Reshaping a nanobody against a GCN5-related acetyltransferase

The target is a GCN5-related N-acetyltransferase from Nocardiopsis: MFVCQPLQRAHRTDSFSCGKEELDSWLRRSALHARANNTAATFVWCEEGSTEVAAYYSFTSMSLEREELPKTLARGSMHRIPAVLLARLALHTRYQGQGLGPVLLVDAFERALAGNQVFAVRFLVVDALDEDAHTFYEKHGFRGIPGSMRLYRKMSDIAKTLE

The starting binder is a 123-residue nanobody: EVQLVESGGGVVQPGGSLRLSCAASGFNFRNSKMYWYRQAAGIERELIASILLGVPITYVDSVKGRFTISRDNSENTMYLQMNSLRAEDTGLYYCASREYGPDDLLKASKKYWGQGTLVTVSS

A model of the two together, with the target as the first chain:
């Protein structure tokens, strides 16, 4: 049974490995500092009774430029549109191949929606690290921005799907 | 075949406690968001609590501090512990589930419903 909590100093991150060194290293070296400085919010999965991190995701505030969106979605918008970046989403290799990737993404959606009751952003944004990640997000309803590895989805569409 | 079977309903006095169970089969329980709804006479079904993994996601304000949602993946069972029951808690209590799998989870995934268990809080 996994529990999800904000990242704390007591969580063990030293053995975390998801198969992407950039994501492993950021969790070990940067995530607590980012939390302390309010530059990213990181949430972790642990098995009950354990402090060993099994999965994590992080959020950062951002703005989309109006030019990054289709004209129909950018109409009437300011030049820079408030959004939330799901900056990182990672599952320990020990738990991969069990259908938990989509569950981790849904957990992140629930967190973003809860935060949106306060901050009211229009889009959830992801930056895919590689083509496999890009395919994963497209498969799960994100739309790609041409010429980049960035994808987006309307927060209202996410809310409707999860109800 | 997906099945959700509620149990544990009954008649109880105000201030009393009940524990509801929802036994699940026919889908990947671990990978599912689970819900408790209730329906009082003449009113639409109301979401009262939900859980994803071992983490409660939602409690409606009227039950916060009194009701606790939990689950046991080894038994494929979700629970609702109801304490300090009040007359307004009377109703038909439904279990629901939404499975998340490798398919496109942001398109409408099917929500499955149980038959309900009746809770009556009266003197």
């Amino acid at each position: 049974m996994f529990v999800c909590q904000p990242l704390q100093r007591a969580h063990r991150t030293d053995s975390f490995s998801c198969g992407k060194e950039e994501l492993d290293s950021w969790l070990r070296r940067s995530a607590l500092h980012a939390r302390a400085n309010n530059t990213a919010a990181t949430f972790v999965w642990c098995e009950e009774g354990s402090t060993e991190v099994a999965a994590y995701y992080s959020f950062t505030s951002m703005s989309l430029e109006r030019e990054e969106l289709p004209k129909t979605l950018a109409r009437g918008s300011m030049h820079r549109i408030p959004a939330v970046l799901l900056a990182r989403l990672a599952l320990h290799t020990r738990y991969q191949g069990q259908g938990l990737g989509p569950v981790l993404l849904v957990d992140a959606f629930e967190r973003a929606l809860a935060g949106n009751q306060v901050f009211a952003v229009r889009f959830l944004v992801v930056d895919a690290l590689d083509e496999d990640a890009h395919t994963f997000y497209e498969k799960h309803g994100f739309r790609g921005i041409p010429g980049s590895m960035r994808l987006y989805r309307k927060m209202s569409d996410i809310a409707k799907t999860l109800e | 075949e997906v099945q959700l079977v509620e149990s544990g309903g009954g008649v109880v006095q105000p201030g009393g406690s009940l524990r509801l169970s929802c036994a699940a089969s026919g889908f990947n329980f671990r990978n599912s968001k689970m819900y408790w709804y209730r329906q009082a006479a003449g009113i639409e079904r109301e979401l009262i609590a939900s859980i994803l993994l071992g983490v409660p996601i939602t409690y409606v304000d009227s039950v916060k501090g009194r009701f606790t949602i939990s689950r046991d993946n080894s038994e494929n069972t979700m629970y609702l512990q109801m304490n300090s029951l009040r007359a307004e808690d009377t109703g038909l209590y439904y279990c629901a589930s939404r499975e998340y799998g490798p398919d496109d989870l942001l398109k409408a995934s099917k929500k499955y419903w149980g038959q309900g268990t009746l809770v009556t809080v009266s003197s």

The site centers on the target helix carrying V103, V106 and E110. The binder's CDR1 and CDR2 loops meet this helix, CDR2 also lies along the target's first strand at F2 to C4, and CDR3 reaches target K139, H140 and the C-terminal tail. Numbering is sequential along each chain, with no antibody scheme.

All structures and outcomes here are computed, not measured. Each variant is compared with the parent, the best design up to that point.

The first variant swaps G to P at position 54 in CDR2, where glycine makes a backbone-to-backbone hydrogen bond with target F2. It is worth a look because it greatly impairs predicted binding. No reliable pose emerges. Proline has no amide hydrogen and restricts the backbone, either of which could spoil pairing with the target strand.

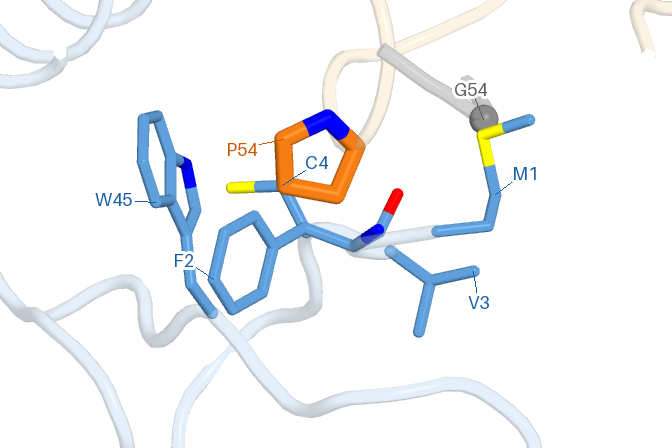
G to P at position 54, overlaid on the parent's pose, with the old residue gray, the new one orange and target M1 to C4 and W45 blue. Each close-up shows one of several predicted models, with close polar atoms joined by dashes; the text counts only contacts that most of the models share.

In CDR3, G to Q at position 101 replaces a glycine that only grazes target P102 and H140. Per the model, this probably lowers affinity sharply. The binder cannot be placed with confidence, and the loop may need glycine's small size or backbone freedom here.

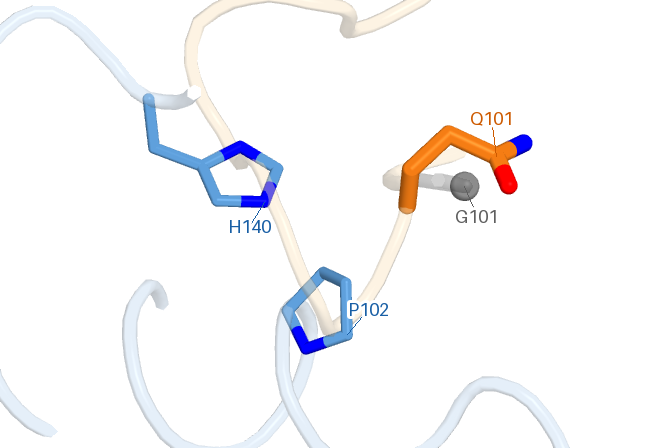
G to Q at position 101, overlaid on the parent's pose near target P102 and H140.

The next variant pairs G to W at position 54 with D to W at position 104. The glycine bonds to target F2, and the aspartate rests against target K139 and H140. Introducing both tryptophans greatly decreases predicted affinity and leaves the pose uncertain. Excess bulk is a plausible cause, though neither swap can be singled out.

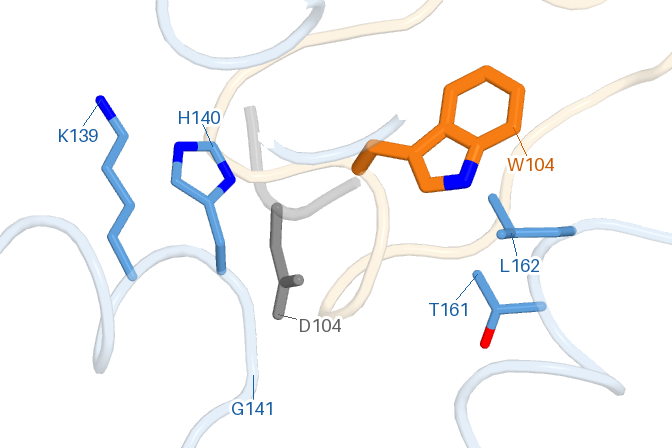
D to W at position 104, overlaid on the parent's pose near target K139, H140 and T161.

P to G at position 102 changes a binder residue whose backbone hydrogen bonds to target K139. What this does to predicted binding is strengthen it, and the variant becomes the parent. The glycine only brushes target P102 and H140, and binder N31 loses its bond to target G99, so the contacts don't explain the gain. A more flexible CDR3 may settle more comfortably.

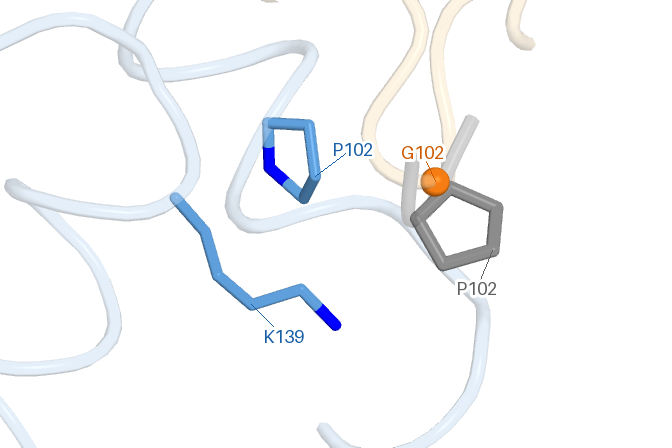
P to G at binder position 102, with target P102 and K139.

L to S at position 105 removes a binder leucine that now lies against target V106 and H140. Modelled binding rises, and the swap is kept. The serine sits against target K139, to which the backbone of binder D103 now bonds. Binder L106 leaves target G141 and gains target L105 and V106. The smaller residue may let its neighbor take over the hydrophobic face of the helix.

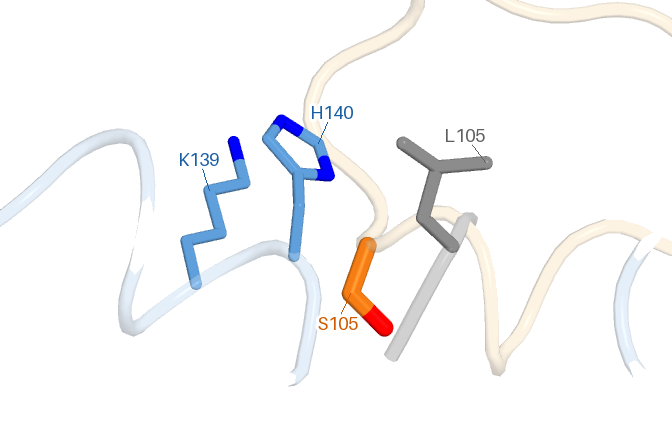
L to S at position 105 near target K139 and H140, with the old binder overlaid on the new pose.

Y to W at position 100 enlarges a CDR3 ring that rests on target V106. The swap is notable because it badly impairs predicted binding. There is no dependable pose to inspect, but the space that holds tyrosine may not accept tryptophan's wider double ring.

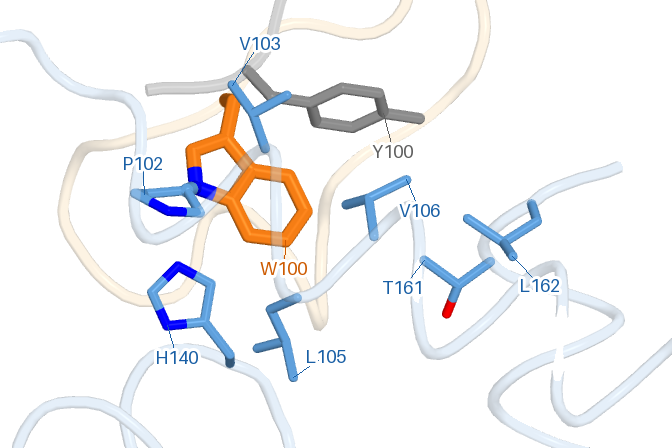
Y to W at position 100, with target P102, V106 and L162 among the surrounding residues.

Next come I to K at position 57 and L to I at position 106. In CDR2, the isoleucine touches target E110. In CDR3, the leucine contacts target L105, V106, F109 and H140, and its backbone bonds to that histidine. Per the model, the pair probably boosts affinity, and both swaps carry forward.

The new lysine still touches target E110 and forms a salt bridge with target D107, though it approaches the like charge of target R111. Binder I106 keeps the backbone bond and trades target F109 for P102. Charge pairing or a better hydrophobic fit could contribute, but this variant cannot separate them.

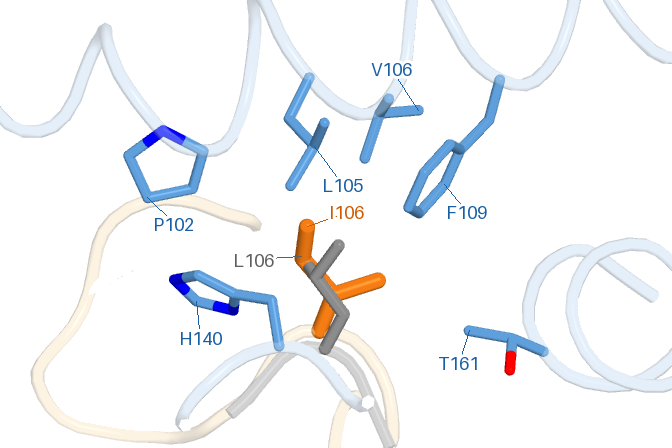
L to I at position 106, with target P102, L105, V106, F109 and H140.

Another variant combines K to N at position 33 with Y to K at position 100. The CDR1 lysine forms a salt bridge with target E110, while the tyrosine covers target V106. Introducing these swaps decreases computed affinity steeply, with no trustworthy pose. Losing a charge pair and putting a charge beside a hydrophobic patch could each be costly.

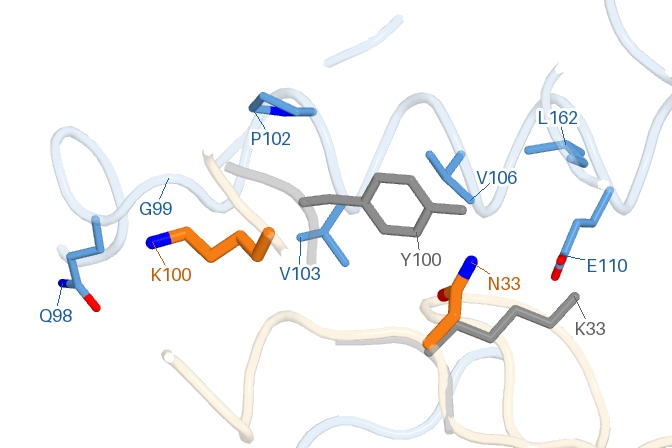
Y to K at position 100 and K to N at position 33, overlaid on the parent's pose near target V106 and E110.

G to M at position 54 adds a long, flexible side chain where the binder backbone pairs with target F2. Its effect is to leave predicted binding about as it is, so the parent stays. Methionine preserves the hydrogen bond and touches target M1, F2, V3 and E48. There seems to be room here, but little reward for filling it.

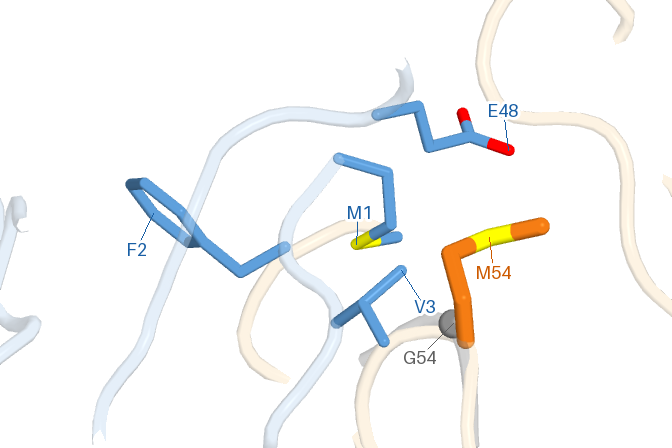
G to M at position 54, with target M1, F2, V3 and E48.

L to Q at position 52 puts a polar amide where a CDR2 leucine presses against target V106 and D107. Predicted binding drops a long way. The binder adopts a different pose, in which the glutamine only skims target P102 and T161. This suggests that leucine's hydrophobic contact helps hold the binder in place on the helix.

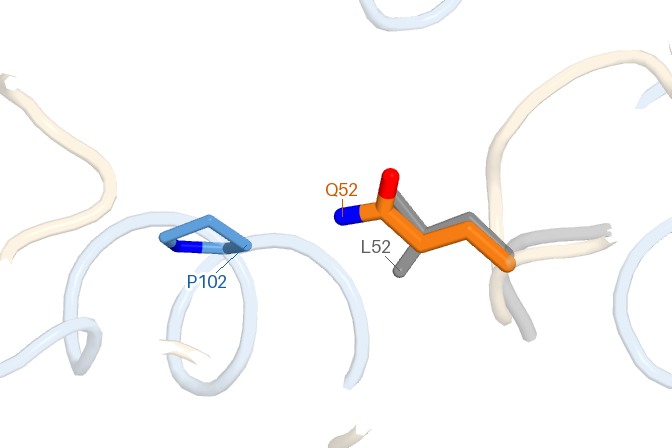
L to Q at position 52 near target P102, with the old binder overlaid on the new pose.

R to E at position 98 reverses the charge of a CDR3 residue that hydrogen bonds to the backbone of target E163. It deserves attention because it severely impairs modelled binding. Glutamate finds no lasting contact, and binder V55 and K107 lose touch with target V3 and R153, respectively. It cannot donate arginine's hydrogen bond, and the acidic end of the target may repel it.

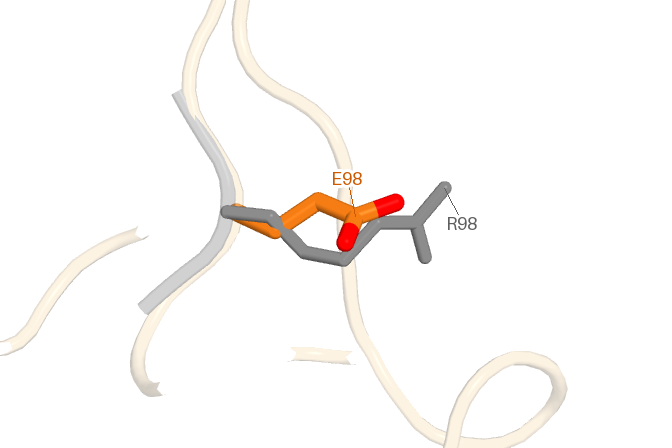
R to E at position 98, with the old binder overlaid on the new pose and no target residue near enough to draw.

R to Y at position 98 offers a neutral ring in place of that same link to target E163. Per the model, it probably lowers affinity greatly, and the pose is unresolved. Repulsion alone therefore cannot account for both results at this position. Arginine's reach, positive charge or hydrogen bonding likely matters in itself.

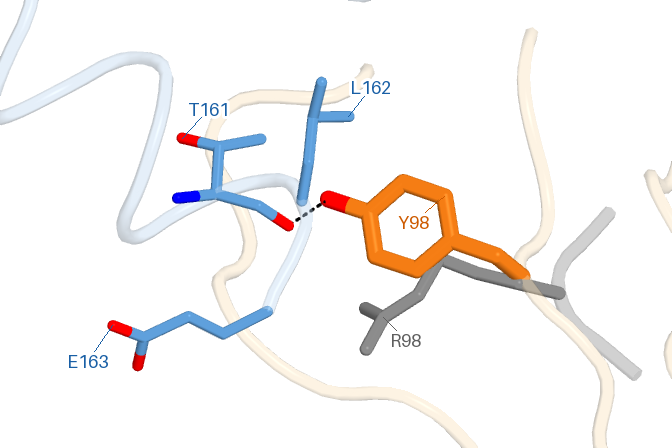
R to Y at position 98, with target T161, L162 and E163.

G to A at position 54 comes with D to E at position 103. Both old residues bond through their backbones, to target F2 and K139 respectively. Introducing the pair leaves predicted affinity essentially unchanged, and neither is kept. Both bonds survive, and alanine adds a contact with target M1. That fits positions where the main chain does most of the work.

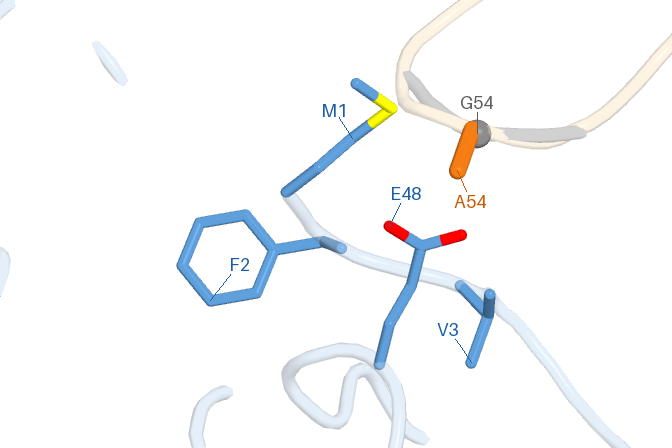
G to A at position 54, with target M1, F2, V3 and E48.

G to V at position 101 places a branched side chain where glycine lightly touches target G99 and P102. What it does to computed binding is weaken it greatly. Valine makes no persistent contact, although binder N31 and I106 pick up contacts elsewhere. With polar glutamine and nonpolar valine both faring poorly, the loop probably depends on a shape that glycine allows.

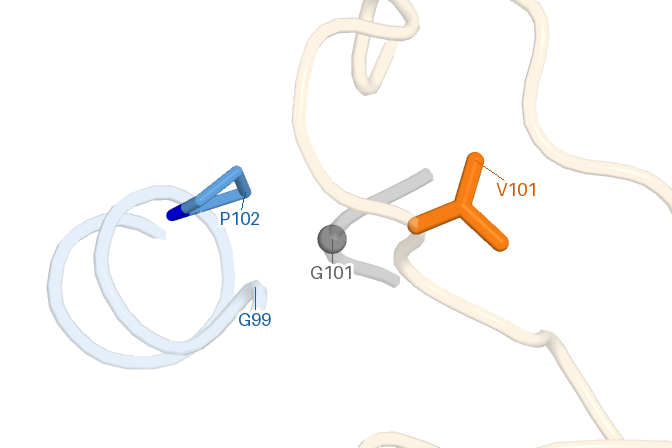
G to V at position 101, with target G99 and P102.

S to L at position 105 restores the starting residue, replacing a serine that touches target K139 and hydrogen bonds to its backbone. Predicted binding drops, so serine stays. Leucine still touches that lysine, but its side chain cannot make the bond, and binder D103 loses its own bond to the same residue. A small polar side chain appears to suit this arrangement of CDR3.

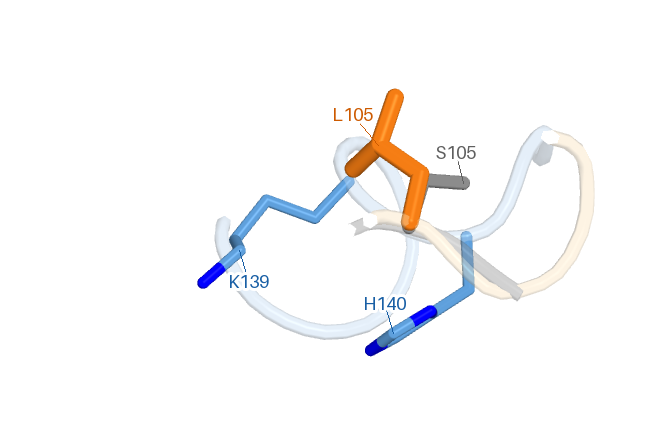
S to L at position 105, with target K139 and H140.

V to D at position 55 is paired with K to I at position 107. The valine lies against target V3 and C4, and the lysine against target G141 and R153. The pair is worth a look because it improves predicted binding, and the variant becomes the parent.

Binder D55 stays on target V3 and gains a backbone-to-backbone bond with target C4, while binder I107 settles against target H140 and G141. Elsewhere, binder I106 regains target F109 and binder K57 loses its salt bridge. Longer strand pairing or snugger CDR3 packing could be responsible, and neither swap can take sole credit.

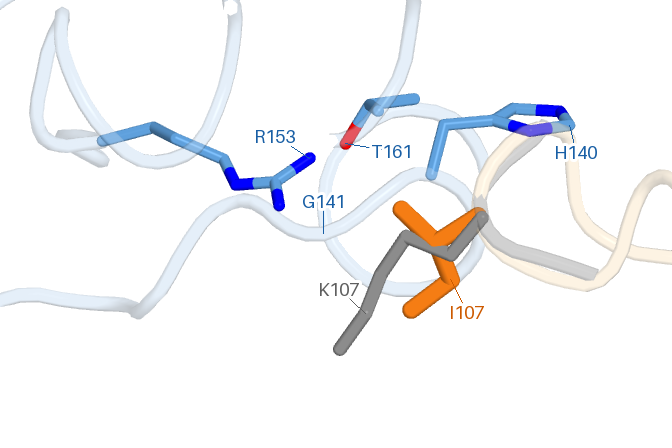
K to I at position 107, with target H140, G141, R153 and T161.

G to L at position 54 again replaces the glycine paired with target F2. Per the model, this probably does not alter affinity, and glycine is retained. Leucine keeps the backbone bond and reaches target M1, V3 and E48. As with methionine, the extra contact seems to add little.

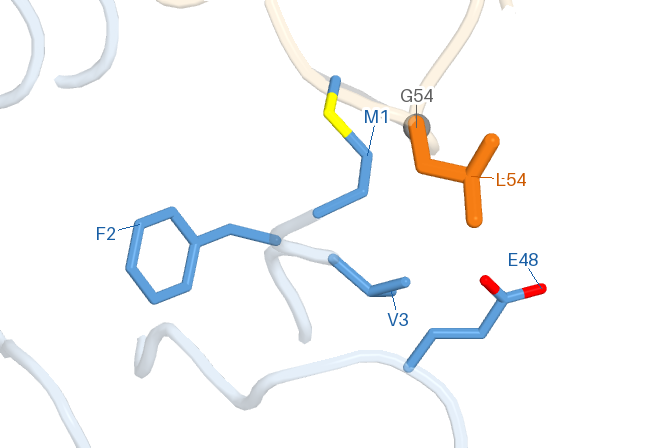
G to L at position 54, with target M1, F2, V3 and E48.

K to I at position 57 and I to L at position 106 together undo an earlier pair. The lysine now has no stable partner, while the isoleucine touches target V106, F109 and H140. Modelled binding stays about level, and the parent stands. Binder I57 returns to target E110, and binder L106 contacts target L105, F109 and H140, keeping the backbone bond to the histidine. The pair's earlier advantage seems to have depended on its neighbors at positions 55 and 107.

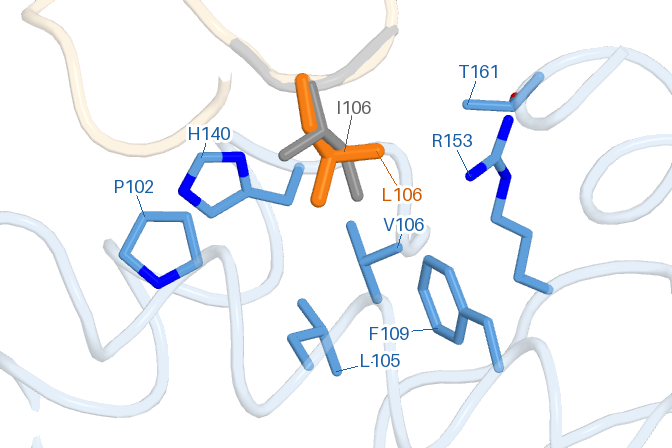
I to L at position 106, with target L105, V106, F109 and H140.

The best design overall carries V to D at position 55, I to K at 57, P to G at 102, L to S at 105, L to I at 106 and K to I at 107. It is predicted to bind far better than the start, with a confidently modelled interface.

Its sequence is: EVQLVESGGGVVQPGGSLRLSCAASGFNFRNSKMYWYRQAAGIERELIASILLGDPKTYVDSVKGRFTISRDNSENTMYLQMNSLRAEDTGLYYCASREYGGDDSIIASKKYWGQGTLVTVSS

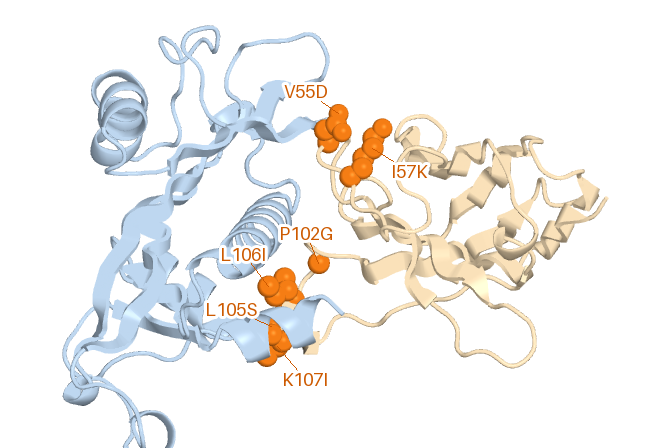
The whole final complex, with the target pale blue, the binder pale orange and side chains that differ from the start as orange spheres.

The predictions favor a binder that covers the helix around target V106 with well-fitted hydrophobic side chains: leucine at binder position 52, tyrosine at 100, and isoleucine or leucine at 106. Around that core, they favor arginine at 98 to reach the target's tail. Lysine at 33 pairs with target E110 and looks worth keeping, though it is never changed alone.

Backbone hydrogen bonds hold the edges of the site. Binder positions 54 and 55 pair with the target's first strand, and 54 accepts glycine, alanine, methionine or leucine. Near target K139 and H140, the predictions favor glycines at binder positions 101 and 102 and a small polar serine at 105. Aspartate at 55 and isoleucine at 107 are supported as a pair. The predictions argue against proline at 54, polar glutamine at 52, tryptophan at 100, added bulk at 101, an acidic or aromatic replacement at 98, and tryptophans at 54 and 104 together.